Engineer: Our target is an HTH arsR-type domain-containing protein from Candidatus Woesearchaeota, and the sequence may be only one domain of it. The binder is a 116-residue nanobody.

Target sequence: MRCKIKGVVHKKIHSNYKKYINKLIFLNIMPEQLSSFRIVFGNTPTVKVLDFLLEHREFDYSLTEIARNADVGWSTLYQFWPGFVKLGLVKKTRNIGRATLYKLDEKNSLVKGLIELDRKVSEVMVEKELSKRSFVKVKH

Starting nanobody: QVQLQESGGGLVQAGGSLRLSCAASGNIGSIDNAGWYRQAPGKEREFVAGIDGGITNYADSVKGRFTISRDNAKNTVYLQMNSLKPEDTAVYYCAAEFRGRNRWYWGQGTQVTVSS

Here is the predicted structure of the unmutated complex.
């Protein structure tokens, strides 16, 4: 008898694990409101912003865009943003007009740790879901 | 030394107005992003108002009463505070990021006291 576990995505490139989790949410396998990162660490404003920046590492965003896309009030974002800058979690990339754009500073050791942690959380949540859905087909 | 200097604080009766100024040192460069924060005794610092690229935002407690603005020629940020309440009593700090620097700079603070 062979177990029909589709371990399809946990062996893929690390950069694709967030994509797979979002697909599971789209298929109603995971709650649509929360990513794996926010399920594990909480759905607080700081975690919501970190989750957004971790998901969108290839682009830069203004503070207004970060607040909107992370669903965090602009004034709430400004409350903790100087701390993110002080820790070197984020860096300025460019200006468009007077707007300043930011992204995670991937050279920073704390950010490298966050990226690895996010990857591990995604792997654990995928493995947990695949275990729940594993069925053994009887082979005659 | 001090890269941002607040001024314009003081004692005012409830319903009154004050205008705070935050002047940046000329040798630090242009302001990219700026804000005002306040801290009352025994409380944590809280955001009041911010300005980034002409876009302004305010804490709910001050919306409609406070206006943030900037004068790029003077490298200065302002906070116009109208209809002041005793709850606005705090030390007000300006904070800014400057062009070409990845650091958030803070002023020394200016006291605002609103008597009932």

How does the starting design sit?

Analyst: First, a caution: every structure and every outcome we discuss is computed, and nothing has been measured. Binder numbers count straight along the chain, not by an antibody scheme.

In the model, the nanobody covers a mixed patch of helices, strands and loops. In CDR1, D32 forms a salt bridge with the target's K92, and N33 hydrogen-bonds to the target's Y78. In CDR2, D52 hydrogen-bonds to the backbone of the target's T100, while N57 packs against the target's W74. CDR3 brings E97 to the target's Y102 and W104 to the target's P82 and V85. The framework helps too: F47 rests on the target's W74, S75 and Y78, and W106 on its P82. One awkward spot is R70, which lies close to the target's R98, a like charge.

Engineer: Start with W104F in CDR3. W104 packs against the target's P82 and V85. What happens when one aromatic replaces another?

Analyst: This design ranks far worse than the reference, which stays as it is. The model no longer finds a placement it trusts, so F104 has no reliable contacts to report. A likely reason is size: phenylalanine is still aromatic but smaller, so it may fill this greasy spot less well.

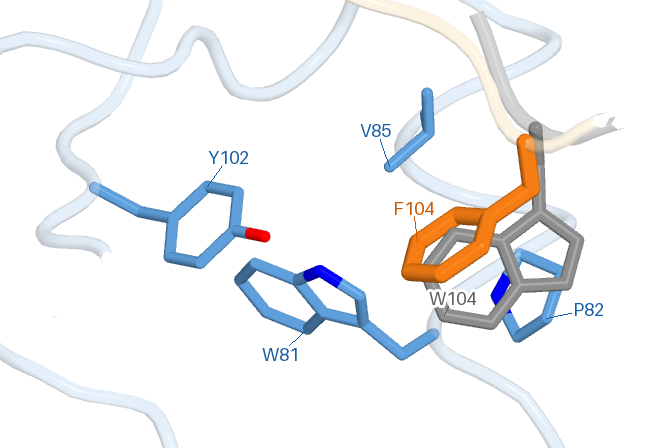
W104F laid onto the earlier design's pose, with the old side chain in gray, the new one in orange and the target's W81, P82, V85 and Y102 in blue. The close-ups each come from a single predicted structure, whose polar contacts are dashed; a bond that most other predictions lack is treated as absent in the text.

Engineer: Next is D32Y, in CDR1. The aspartate holds a salt bridge with the target's K92. Can a tyrosine take over there?

Analyst: The modelled interaction gets much weaker, and the reference keeps D32. No dependable pose comes back for Y32. Tyrosine carries no negative charge to pair with the lysine, which probably matters here.

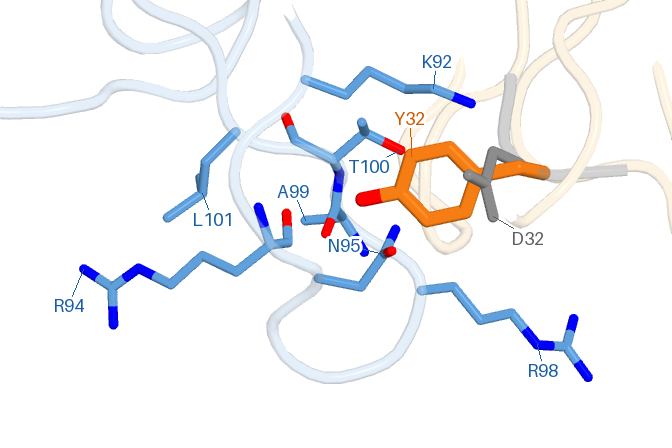
D32Y laid onto the earlier design's pose, beside the target's K92, R94, N95, R98, A99, T100 and L101.

Engineer: Then R101K, in CDR3. R101 makes a hydrogen bond to the target's K92 through its own backbone. Does the side chain matter?

Analyst: Apparently little. The design ranks about level with the reference, and the swap is not carried forward. K101 keeps the same backbone hydrogen bond, and the binder's E97 now also packs against the target's K92. Since the bond comes from the backbone and the positive charge is kept, a near-tie is unsurprising.

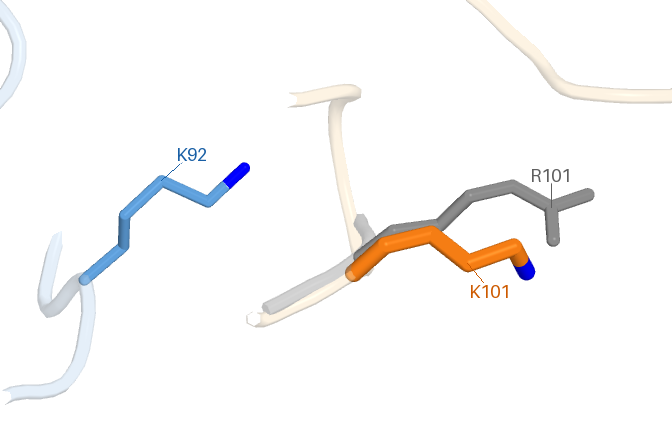
R101K, shown with the target's K92.

Engineer: Back to position 32 with D32R. The reference still has the aspartate paired with the target's K92. What does arginine do?

Analyst: It ranks far worse, so D32 stays. Again the prediction offers no convincing pose. Arginine puts a positive charge where the target already has a lysine, so repulsion is a plausible cause.

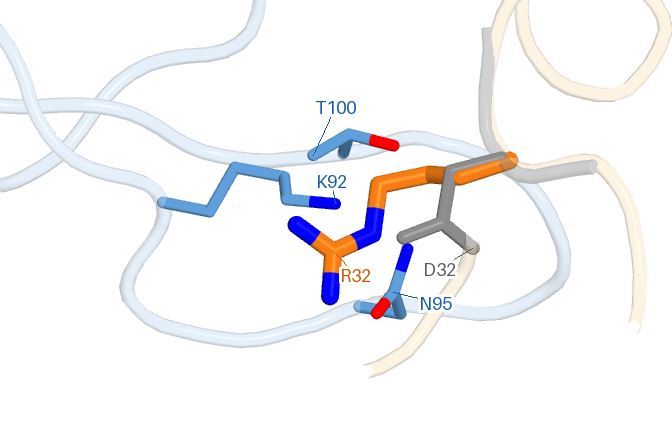
D32R laid onto the earlier design's pose, near the target's K92, N95 and T100.

Engineer: Now CDR2, with D52F. D52's side chain hydrogen-bonds to the backbone of the target's T100. Would a large aromatic find something to pack on?

Analyst: Not in this model. The modelled interaction weakens sharply, the reference is unchanged, and F52 has no placement worth reading contacts from. Phenylalanine gives up both the charge and the hydrogen-bonding ability of aspartate, which may be what costs it.

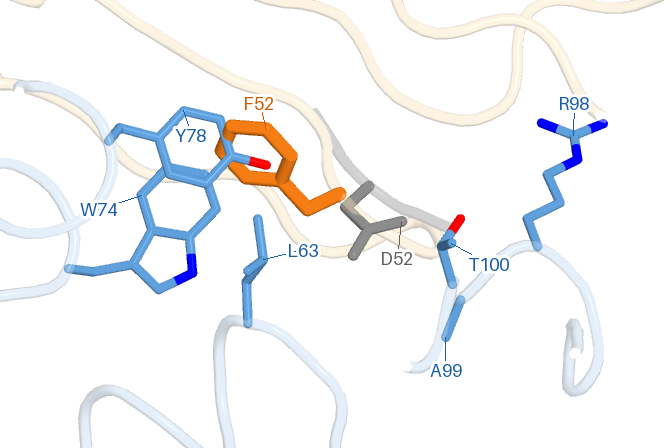
D52F laid onto the earlier design's pose, with the target's L63, W74, Y78, R98, A99 and T100.

Engineer: E97M is the next swap, in CDR3. E97 both hydrogen-bonds to the target's Y102 and packs against it. Methionine is flexible and roughly as long, so could the packing carry the load?

Analyst: The design drops far below the reference, and E97 remains. The complex is not predicted with confidence. Methionine could still pack, but it has no polar group suited to replacing the hydrogen bond, a likely weakness.

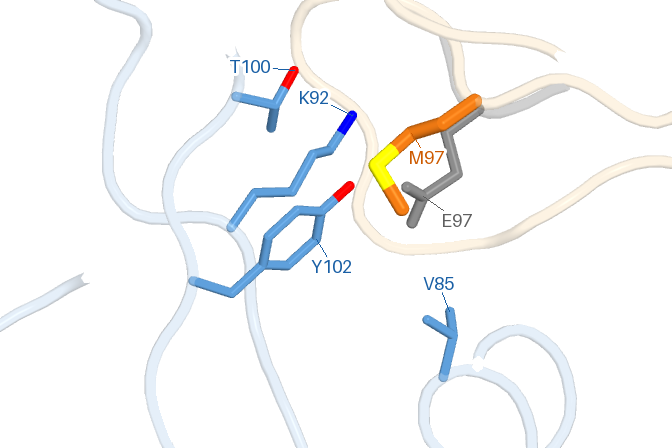
E97M laid onto the earlier design's pose, with the target's V85, K92, T100 and Y102.

Engineer: D52N is a gentler change at position 52. The aspartate still hydrogen-bonds to the backbone of the target's T100, and asparagine is nearly the same size and also polar. Is that enough?

Analyst: No, it ranks far worse, and the reference holds. N52 has no trustworthy pose. What asparagine lacks is the negative charge, so the charge itself may matter here, beyond the ability to hydrogen-bond.

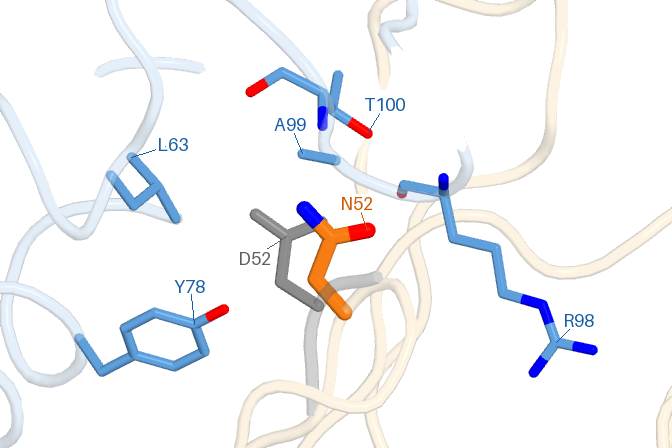
D52N laid onto the earlier design's pose, near the target's L63, Y78, R98, A99 and T100.

Engineer: On to N102Q, in CDR3. N102's side chain hydrogen-bonds to the backbone of the target's K92. Glutamine has the same amide on a longer chain. What changes?

Analyst: The modelled interaction gets much stronger, and this design becomes the reference. Q102 keeps the hydrogen bond to the backbone of the target's K92 and now also packs against the target's K91 and K92. The extra length probably allows that added contact without giving up the amide.

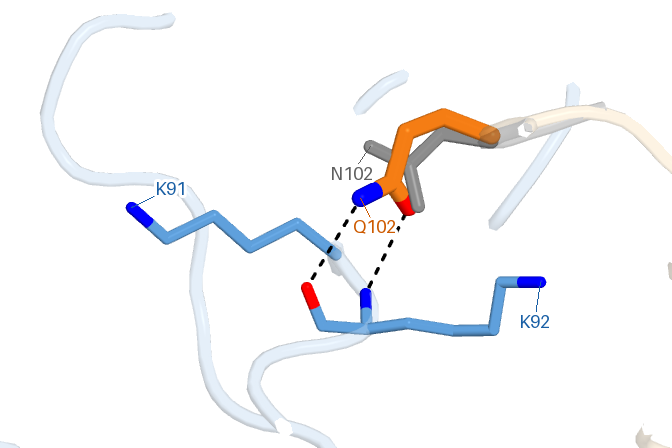
N102Q, shown with the target's K91 and K92.

Engineer: With Q102 in place, N33L is next, in CDR1. In this reference N33 hydrogen-bonds to the target's Y78 and Y102. Does a greasy side chain suit two tyrosines?

Analyst: It ranks far worse, so N33 is kept. The model gives no firm pose for L33. Leucine cannot make hydrogen bonds with its side chain, and losing those to both tyrosines is a reasonable explanation.

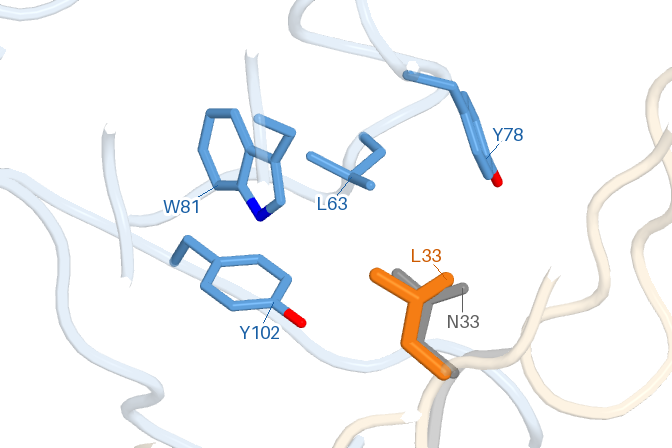
N33L, shown with the target's L63, Y78, W81 and Y102.

Engineer: D52V returns to CDR2. In the current reference, D52 makes only light contact with the target's L63, Y78, R98, A99 and T100. Might a small greasy residue do as well?

Analyst: The modelled interaction becomes far weaker, and D52 stays. V52 comes without a reliable placement. Those light contacts don't explain so large a drop, though valine, like phenylalanine and asparagine before it, lacks the negative charge.

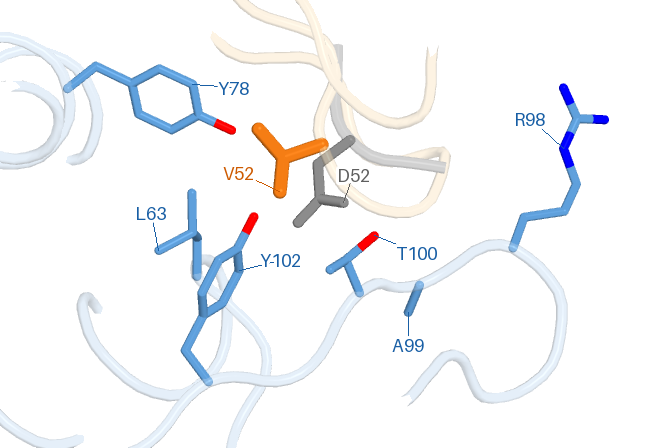
D52V laid onto the earlier design's pose, with the target's L63, Y78, R98, A99, T100 and Y102.

Engineer: D32N puts asparagine in CDR1. D32 now pairs with the target's K92 and also hydrogen-bonds to its N95. Size and polarity barely change, so what does the charge contribute?

Analyst: A great deal, by this prediction: the design ranks far below the reference, which keeps its aspartate. No confident arrangement emerges for N32. As asparagine is so close in size, the lost charge opposite the lysine is the likeliest reason.

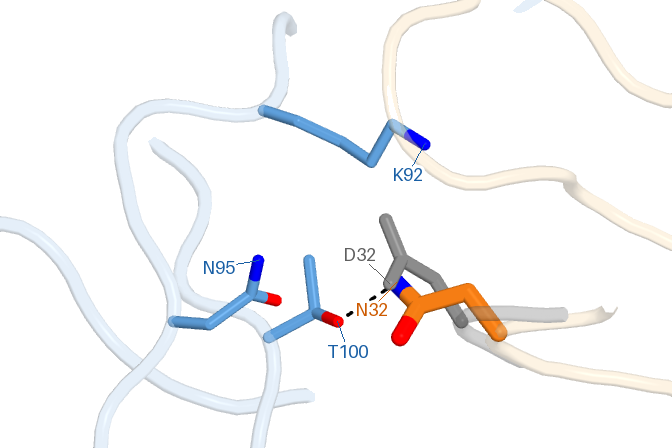
D32N, shown with the target's K92, N95 and T100.

Engineer: And D32S? The old contacts are the same: the salt bridge to the target's K92 and the hydrogen bond to its N95. Serine is small and polar.

Analyst: That also ranks far worse, and nothing is carried forward. S32 has no settled position in the model. Serine is both shorter and uncharged, so it cannot restore the salt bridge.

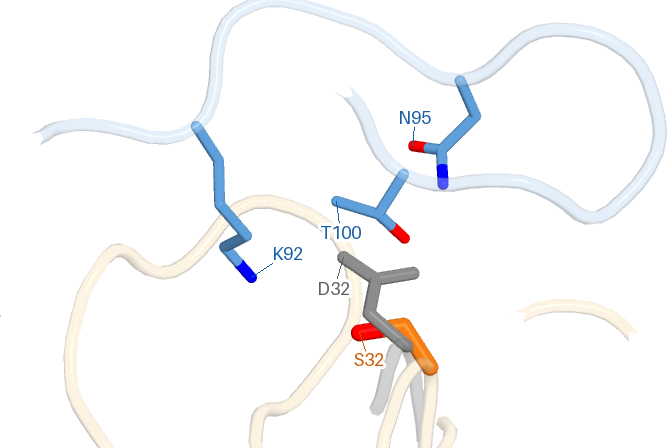
D32S laid onto the earlier design's pose, near the target's K92, N95 and T100.

Engineer: R103E reverses a charge in CDR3. R103 only grazes the target's V85. Does anything follow from changing it?

Analyst: Yes, it ranks better, and E103 joins Q102 in the reference. Yet E103 touches the target's V85 just as lightly as the arginine did, so the contacts don't explain the gain. An acidic residue may simply suit a target surface rich in lysine and arginine, but that is a guess.

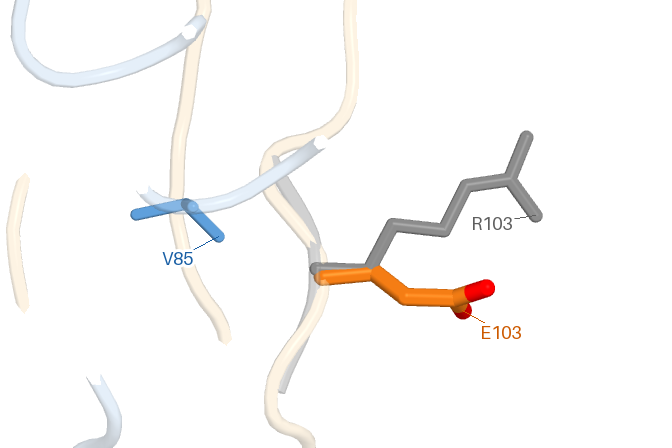
R103E, shown with the target's V85.

Engineer: A59Q lengthens a side chain in CDR2. A59 lightly touches the target's S75. Does glutamine reach anything more?

Analyst: It doesn't appear to. The ranking is essentially unchanged, and the reference keeps A59. Q59 has the same slight contact with the target's S75, so the added length and polarity seem to find no new partner.

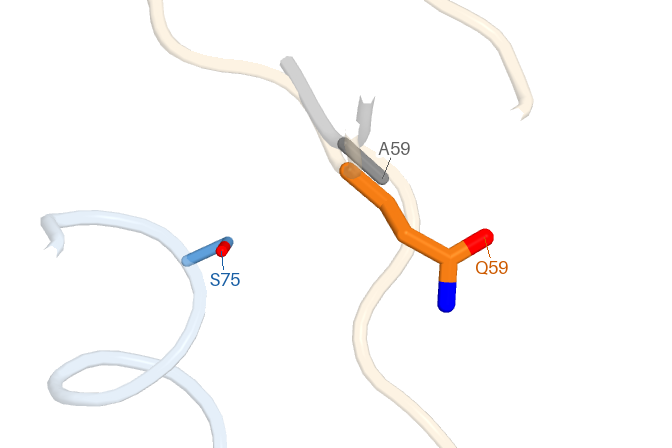
A59Q, shown with the target's S75.

Engineer: Now three CDR2 swaps arrive together: I51L, D52K and Y58N. I51 lightly touches the target's Y78, D52 hydrogen-bonds to the backbone of the target's T100, and Y58 makes a backbone hydrogen bond to the target's S75. How does the set fare?

Analyst: It ranks far worse, and none of the three is kept. The model loses confidence in how the two proteins fit. The swaps came together, so none can be singled out, though D52K does replace a negative charge with a positive one at a position that has tolerated no change so far.

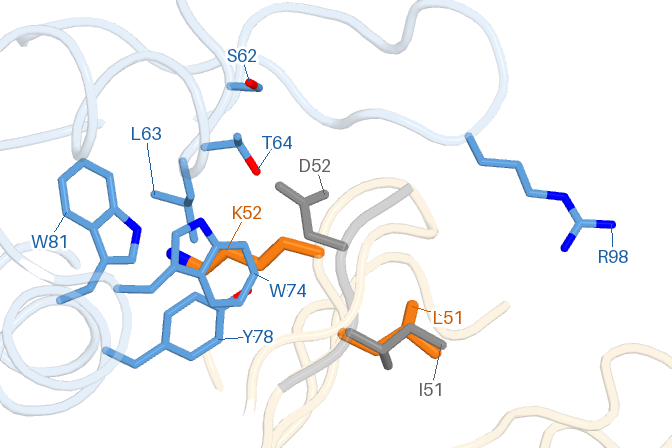
I51L and D52K from the combined design, laid onto the earlier design's pose, with the target's S62, L63, T64, W74, Y78, W81 and R98.

Engineer: Q102Y revisits CDR3. Q102 packs against the target's K91 and K92 and hydrogen-bonds to the backbone of K92. Could an aromatic pack better on those lysines?

Analyst: The modelled interaction gets much weaker, so Q102 stays. Y102 in the binder has no believable pose. Tyrosine is bulkier and lacks the amide shared by asparagine and glutamine, and either difference might be to blame.

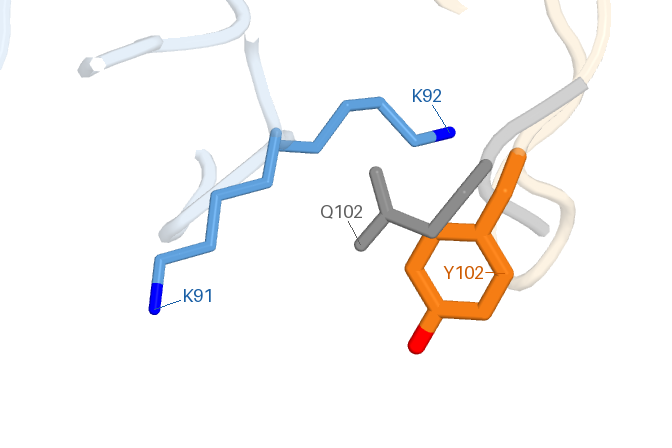
Q102Y, shown with the target's K91 and K92.

Engineer: Another CDR2 trio: D52E, N57K and Y58G. D52 hydrogen-bonds to the backbone of the target's T100, N57 packs against the target's W74, and Y58 makes a backbone hydrogen bond to the target's S75. What does this combination do?

Analyst: It ranks better, and all three swaps enter the reference. E52 now hydrogen-bonds to the target's L63, T64 and W74 and packs against all three. K57 still packs on the target's W74, while G58 only brushes S75. Elsewhere, the binder's W104 adds packing on the target's Y78, but G53 loses its backbone hydrogen bond with R98. E52 keeps the acid on a longer side chain, which may help it make its new contacts, but the gain belongs to the trio, not to any one swap.

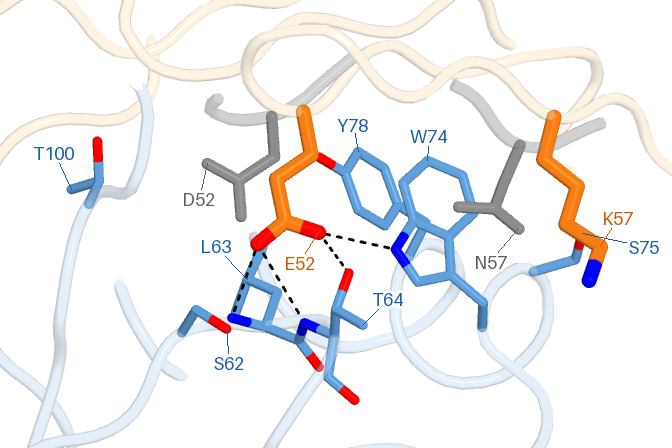
D52E and N57K from the combined design, with the target's S62, L63, T64, W74, S75, Y78 and T100.

Engineer: So where does the reference end up?

Analyst: The last design is the best overall. It carries D52E, N57K, Y58G, N102Q and R103E, ranks far better than the start, and has a confidently predicted interface.

Final nanobody: QVQLQESGGGLVQAGGSLRLSCAASGNIGSIDNAGWYRQAPGKEREFVAGIEGGITKGADSVKGRFTISRDNAKNTVYLQMNSLKPEDTAVYYCAAEFRGRQEWYWGQGTQVTVSS

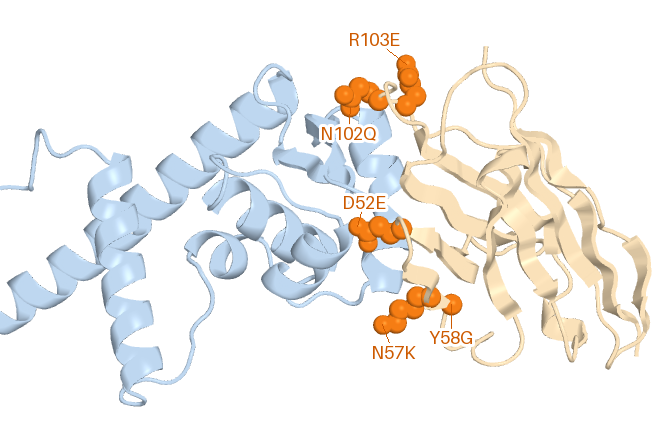
The whole final complex, with the target in pale blue, the binder in pale orange and the side chains that differ from the start as orange spheres.

Engineer: What does this target want from a binder?

Analyst: The predictions favor an acid at position 32, facing the target's K92: tyrosine, arginine, asparagine and serine all fall far behind. Position 52 also seems to want an acid. Phenylalanine, asparagine and valine fail there alone, and lysine fails within a trio. Glutamate does well, but only alongside two other swaps, so its own share is unknown.

Around the target's Y78 and Y102, polar side chains look best: keep N33 and E97, and avoid greasy replacements such as leucine and methionine. At 102, a long amide is favored, with glutamine ahead of asparagine and tyrosine a poor choice. At 104, keep the full size of tryptophan against the target's P82 and V85, since phenylalanine falls short.

Some positions are more forgiving. Lysine matches arginine at 101, and glutamine matches alanine at 59. Glutamate is favored over arginine at 103, for reasons the contacts don't show. F47 and W106 also pack on the target, but no swap tests them, so keeping them is only the cautious choice.